# A two-helix minibinder against a Chryseobacterium head-tail adaptor

The starting design is a 67-residue minibinder that lays two helices across strands and loops of a head-tail adaptor protein from Chryseobacterium. Every structure and outcome here is a computational prediction, with no experimental measurement behind it.

Target sequence: MAVQYPYKLEVFVKTDAVMDENGNWIPGTSEWQDFGMCRDEDSLSSTKTISNDQIKYEYTWLIQCPKKLKPIDVGSGIRVIGSKGETRLEGEVLRVKYDQFHSRIWV

Starting binder: SELEEMIEILRSIKDFLQRIMDSIEEAAPNMDEEVAESMYNRVQDIRFFFLDMLEEVEAELEEEEEQ

Here is the predicted structure of the unmutated complex.
């Protein structure tokens, strides 16, 4: 079976410092976290964006992910790491859709 | 150019395959879930194959334009 998801998805997750029930301070974090495997693609042909007298939409990227993707907030920093460790794309999440068999992220 | 025409065709194919995948998912409640998921995954394998070809043709076009 061919590998369907050759790349790694990373999301920049920022958490605030909080006080637990015992008065202990739990420090906040800011880091890129591994969100599993993915495949990115240019979503140009899935959008019919034409500049006229209307608001011009730029090309967006689409990231295909397996089902049961961990929740991702709109606006989160996101990147795709290629099989050689290169950054294939980096941007901010515009939309996430959690489907029965796959999840999709628009950037 | 011929490469630009190939790109347009390949993009149409991958978009049509996505429509098939969406249709399978919509039909899934009326099907055995394992069968529906198997069909979905097989179509996505095919779609990713065409996505690979699209990326290769796009790379060829970029090289041609850099001459």
């Amino acid at each position: 079976m061919a590998v369907q998801y050759p790349y790694k998805l990373e999301v920049f997750v920022k958490t605030d410092a909080v006080m637990d029930e015992n008065g202990n301070w739990i420090p906040g974090t800011s880091e890129w976290q591994d969100f599993g495997m993915c495949r990115d693609e240019d979503s140009l042909s899935s959008t019919k964006t034409i500049s006229n007298d209307q608001i011009k939409y730029e090309y967006t990227w689409l990231i295909q992910c397996p089902k049961k993707l961990k929740p991702i907030d709109v606006g989160s920093g996101i990147r795709v790491i290629g099989s050689k460790g290169e950054t294939r794309l980096e941007g901010e999440v515009l939309r996430v859709k959690y489907d029965q068999f796959h999840s999709r992220i628009w950037v | 150019s011929e490469l630009e025409e190939m790109i347009e065709i390949l993009r149409s194919i991958k978009d049509f395959l996505q429509r098939i995948m969406d249709s399978i998912e919509e039909a899934a409640p009326n099907m055995d879930e394992e069968v529906a998921e198997s069909m979905y995954n097989r179509v996505q394998d095919i779609r990713f194959f065409f996505l690979d070809m699209l990326e290769e043709v796009e790379a060829e076009l970029e090289e041609e334009e850099e001459q």

On the binder's first helix, K14 and D22 form salt bridges with target E41 and R104, and Q18 hydrogen-bonds to target Q64. Binder E25, A28, A36, E37 and Y40 gather around F101 in a target loop. Farther along the second helix, F48, L51, D52 and E55 meet the strand residue R39 of the target.

Each candidate edits the current lead, initially this design, and is compared with it. Edited residues always belong to the binder.

## Along the second helix

What does L51→H do?

Prediction: It comes out behind. The leucine rests against target R39 and E41, whereas the histidine version cannot be placed reliably. A nonpolar side chain may better suit the hydrocarbon stems of these charged residues.

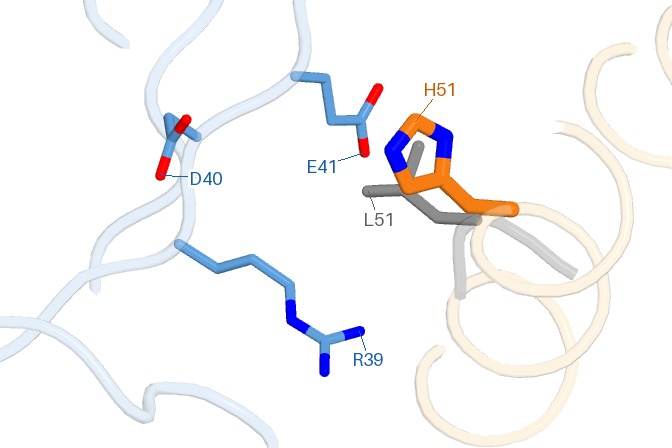
L51→H beside target R39, D40 and E41, with the old side chain gray, the new one orange and target residues blue. Dashes in these pictures mark polar contacts in a single prediction; the text follows the consensus of the predictions, so the two can differ.

How does D15→S/E37→M fare?

Prediction: The pair finishes about level, so the current lead stays. Binder position 15 has no lasting target contact with either residue. Methionine gives up E37's salt bridge to target K67 but still lies against F101, suggesting that this charge pair is dispensable.

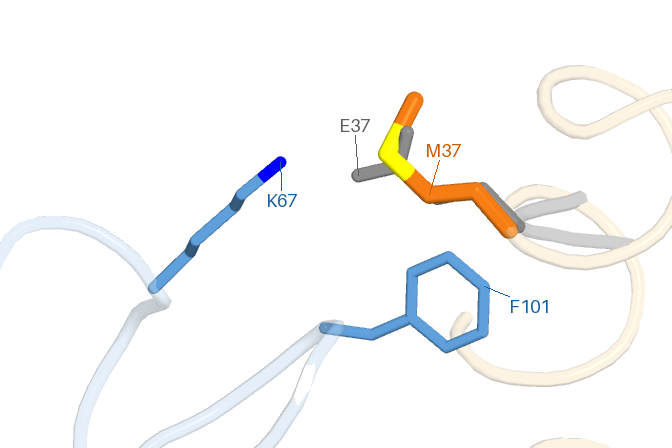
E37→M with target K67 and F101.

What about D45→L/D52→W?

Prediction: This candidate falls behind. Beforehand, binder D45 only grazes target M1 and Q4, while D52 forms a salt bridge with target R39. Losing that bridge could hurt, but the edited complex has no dependable structure, and neither edit can be blamed alone.

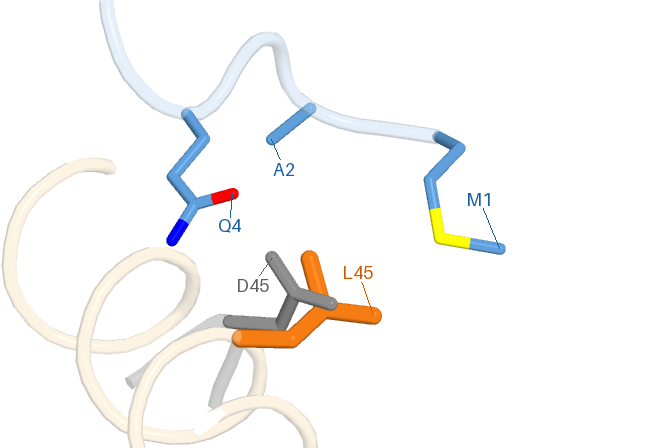
D45→L near target M1, A2 and Q4.

What happens with D45→S?

Prediction: Serine comes out ahead, and this candidate becomes the current lead. Its light contact shifts from target M1 and Q4 to A2 and V3. Elsewhere, binder E25 trades a hydrogen bond to the backbone of target Q100 for one to H102, and binder Q44 gains one to target Q64. A small, neutral residue may let the helix settle more comfortably beside the target's N-terminus.

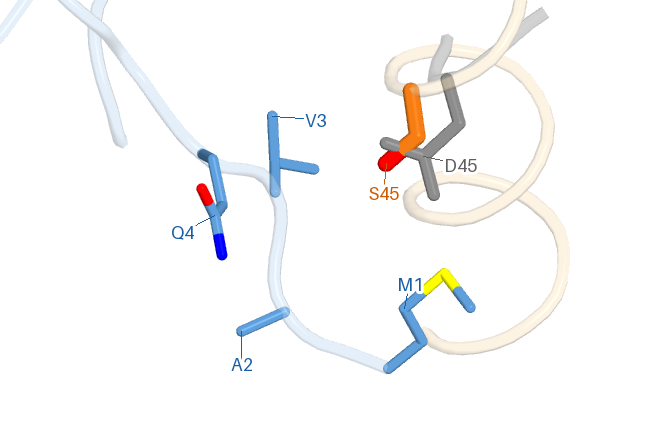
D45→S alongside target M1, A2, V3 and Q4.

Where does E37→V/Q44→Y land?

Prediction: It lands far behind. In the current lead, E37 meets target K67 and F101, while Q44 touches target V3 and hydrogen-bonds to Q64. The edited binder's placement is uncertain. Tyrosine could crowd the interface and valine is a poor helix former, but their effects cannot be separated.

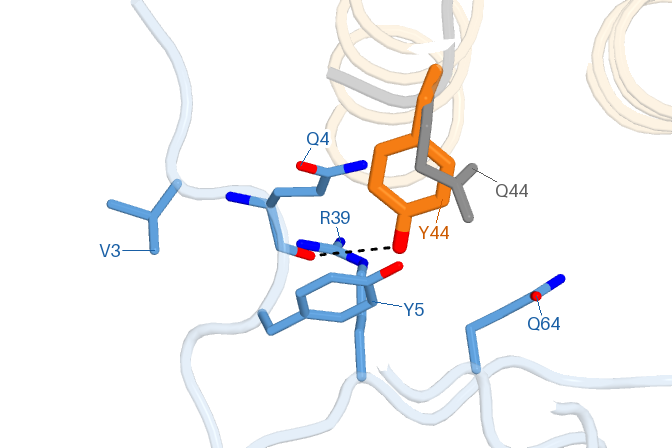
Q44→Y among target V3, Q4, Y5, R39 and Q64.

## Target R39 and the nearby N-terminus

How does D52→N compare?

Prediction: The amide comes out behind. Asparagine has nearly the shape of aspartate and still hydrogen-bonds to target R39, but the salt bridge is gone. Charge therefore seems useful here, although binder Q44 and F48 also change partners.

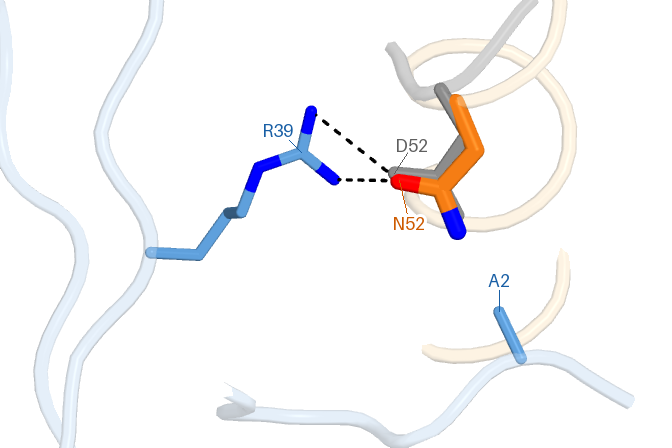
D52→N with target A2 and R39.

What follows from N41→I?

Prediction: It trails the current lead. Asparagine sits against target V3, whereas the isoleucine version makes a backbone hydrogen bond to target Q4. Binder Q44 and F48 also lose touch with V3, and new hydrogen bonds elsewhere apparently do not make up for the rearrangement.

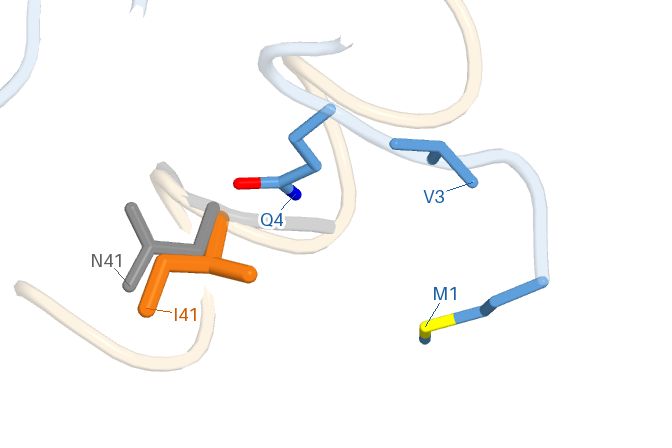
N41→I near target M1, V3 and Q4.

What is the effect of E55→P?

Prediction: Proline puts the design far behind. The glutamate's salt bridges to target R39 and R88 disappear, with no stable contact in their place. Proline also lacks the backbone NH used in helical hydrogen bonding, so a distorted helix may add to the cost of the lost charge.

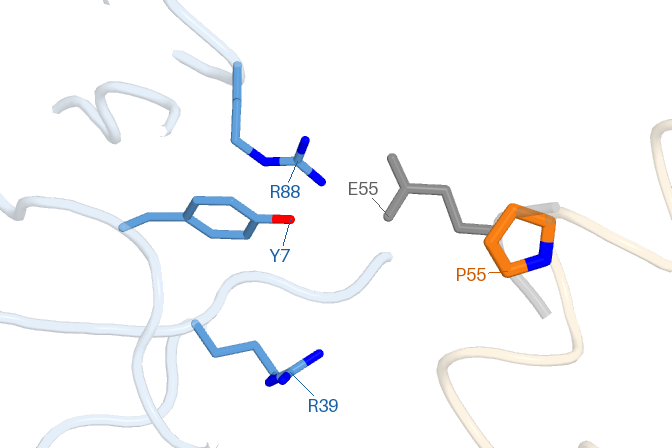
E55→P with target Y7, R39 and R88.

How does the design respond to F48→A?

Prediction: It stays roughly even, and the edit is not kept. The ring lies against target V3, Y5, R39 and Q64, while alanine meets Q4. Binder D22 gains a salt bridge to target R104, and binder E25 gains hydrogen bonds to the backbone of target Q100 and F101, which may offset the lost packing.

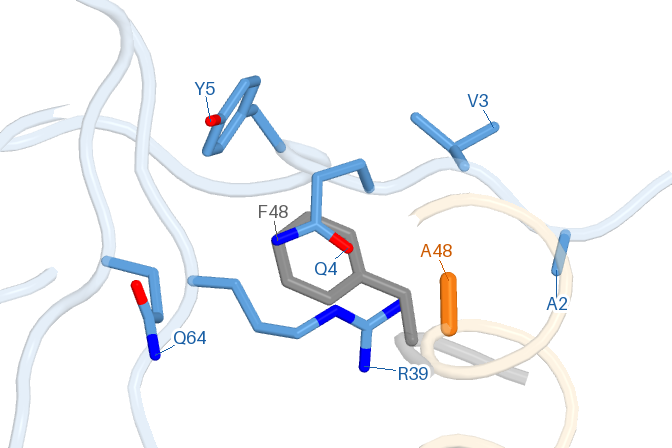
F48→A among target A2, V3, Q4, Y5, R39 and Q64.

What does K14→Q/N41→F bring?

Prediction: Together they come out far behind. Glutamine loses K14's salt bridge to target E41. Binder F41 leaves target V3, reaches F101 and makes a backbone hydrogen bond to Q4, while binder Q18 and Q44 both lose their bonds to target Q64. Either edit could contribute, particularly as isoleucine at position 41 also fell behind.

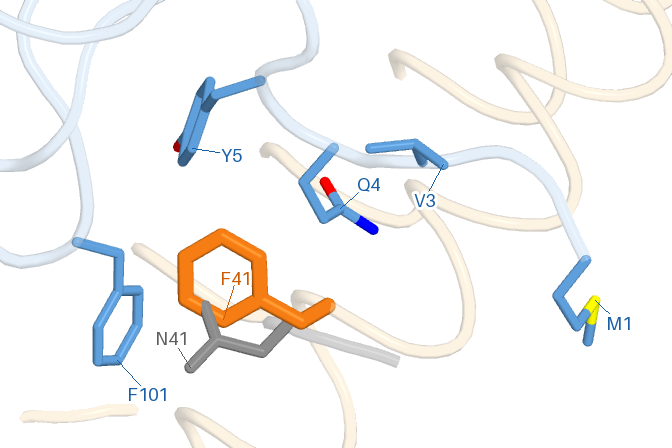
N41→F with target M1, V3, Q4, Y5 and F101.

And F48→S?

Prediction: This one comes out about level, leaving the current lead in place. Serine replaces the ring's broad contact with a faint brush against target A2, V3, Q4 and R39. As with alanine, binder D22 picks up target R104. Both variants suggest that the interface can adjust to losing the ring.

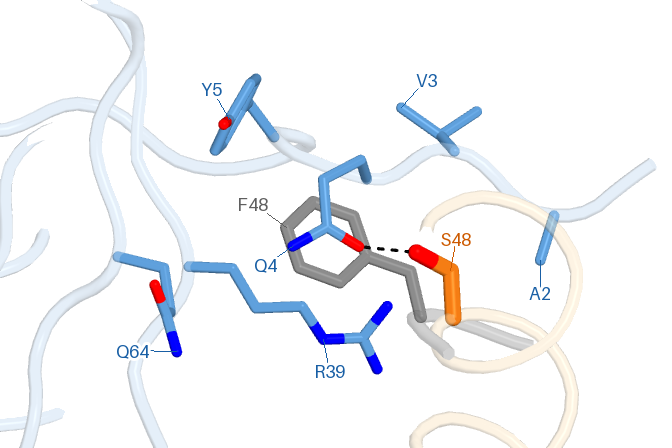
F48→S among target A2, V3, Q4, Y5, R39 and Q64.

## The target's F101 loop and E41 strand

What changes with E37→Q?

Prediction: The candidate keeps pace with the current lead without replacing it. The salt bridge to target K67 becomes a hydrogen bond, and contact with target F101 remains. As with methionine, a negative charge appears unnecessary here.

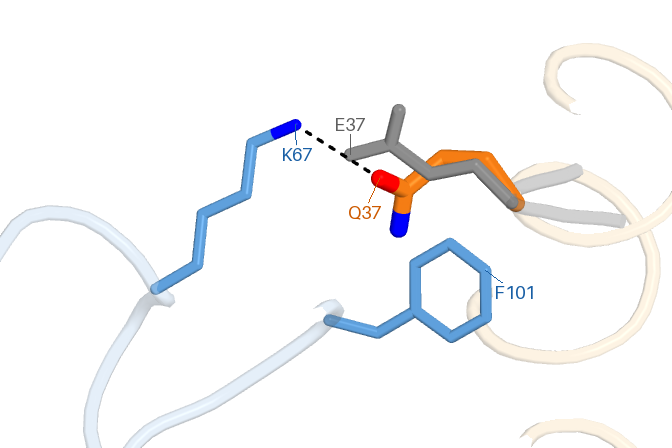
E37→Q beside target K67 and F101.

Where does L51→E leave the design?

Prediction: It drops far behind. Leucine nestles against target R39 and E41 and makes a backbone hydrogen bond to R39, but with glutamate no trustworthy arrangement emerges. The edit probably sacrifices nonpolar contact while bringing a negative charge close to the target's own E41.

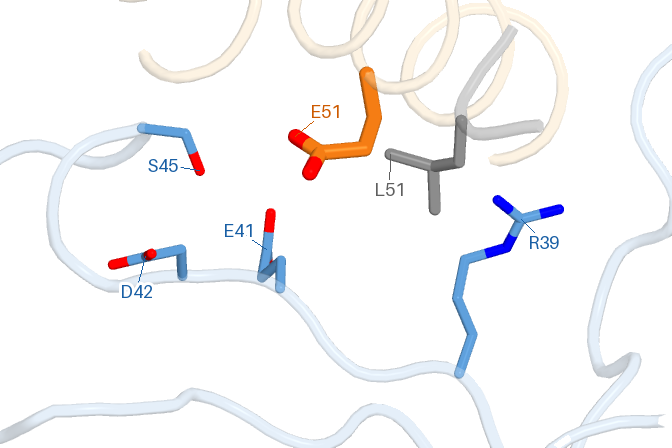
L51→E near target R39, E41, D42 and S45.

How does Y40→F/E66→A do?

Prediction: It comes out far ahead and becomes the current lead, carrying D45→S with it. Phenylalanine keeps the ring against target F101 and H102 but drops tyrosine's hydrogen bond to H102. Binder Q18 now hydrogen-bonds to that histidine and leans on target R104, which also gains a salt bridge from binder D22. Some contacts with target V3 and Q64 are lost.

Removing the hydroxyl may let the first helix fit better. Binder position 66 makes no persistent target contact before or after, but alanine could favor the helix or help by reducing negative charge, so the credit belongs to the pair.

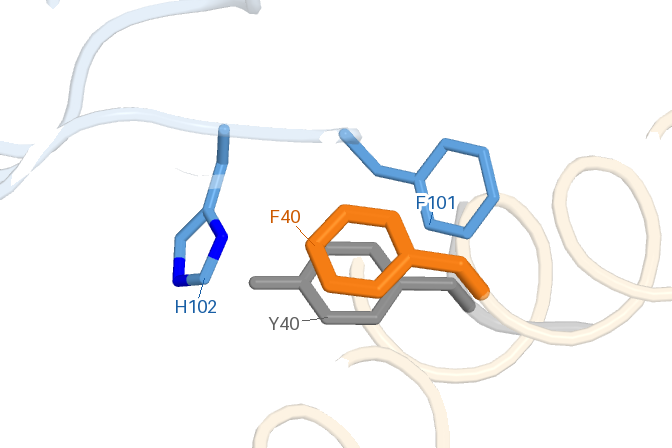
Y40→F with target F101 and H102.

What comes of R11→P?

Prediction: The result is about even, and the edit is not carried forward. Arginine only skims target L44, while proline rests against target S45. Binder F48 loses a backbone hydrogen bond to target R39. The contacts do not explain why this helix position tolerates proline.

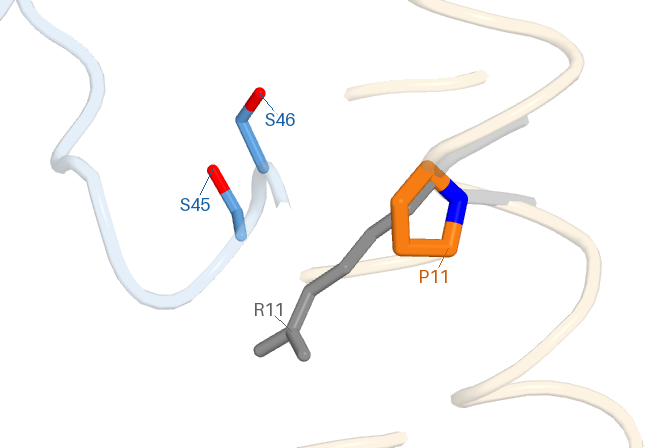
R11→P near target S45 and S46, with the old binder laid onto the new pose.

How does E33→R/L51→M compare?

Prediction: It runs level with the current lead, which stays. Binder E33 hardly reaches the target, whereas arginine hydrogen-bonds to target Q100 and touches F101, but also approaches the like-charged K67. Methionine preserves leucine's contacts with target R39 and E41, consistent with a preference for a nonpolar residue at binder position 51.

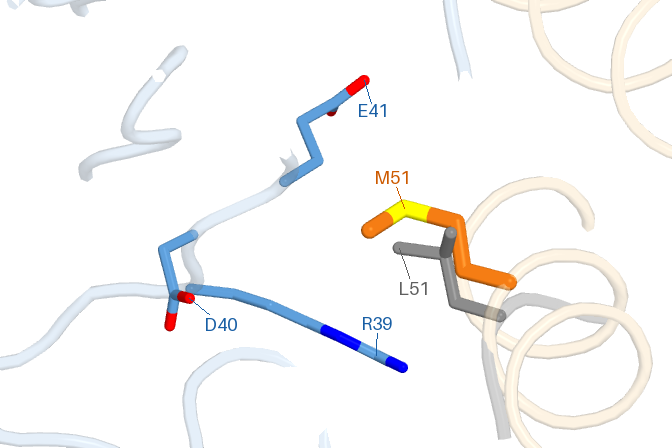
L51→M beside target R39, D40 and E41.

## The whole interface

The best design overall carries Y40→F/D45→S/E66→A. It comes out far ahead of the start in the prediction, with a confidently modelled interface.

Final binder: SELEEMIEILRSIKDFLQRIMDSIEEAAPNMDEEVAESMFNRVQSIRFFFLDMLEEVEAELEEEEAQ

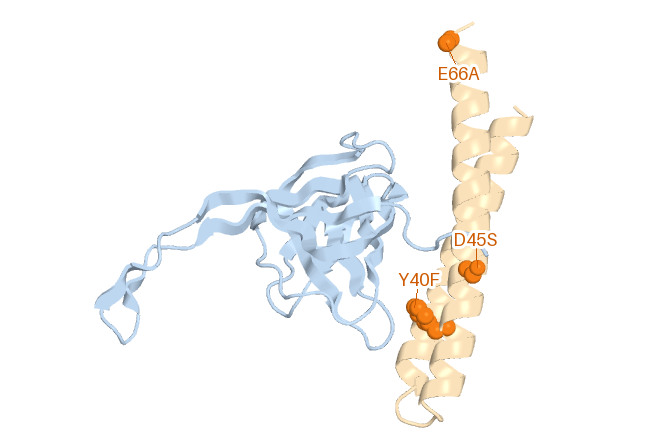
The final complex, with the target pale blue, the binder pale orange and side chains that differ from the start as orange spheres.

Around the target's charged strands, the predictions favor a nonpolar side chain flanked by complementary charges. That means leucine or methionine at binder position 51, acidic residues at 52 and 55 facing target R39, and basic K14 and R47 facing target E41. Support for the basic pair is less direct, since K14 changes only alongside another edit and R47 is never varied.

At the target's F101 loop, the favored design has phenylalanine at binder position 40, introduced together with alanine at 66. Binder E25 hydrogen-bonds to the loop, while Q18 and D22 engage target R104. Beside the target's N-terminus, the predictions favor small, neutral serine at binder position 45 and keeping asparagine at 41. Binder position 37 tolerates losing its charge, and 48 its ring.

The edits to avoid for predicted binding are histidine or glutamate at 51, neutralizing 52, proline at 55 and isoleucine at 41. Large hydrophobic residues at 44 and 45 also deserve caution, though they appear only in paired edits.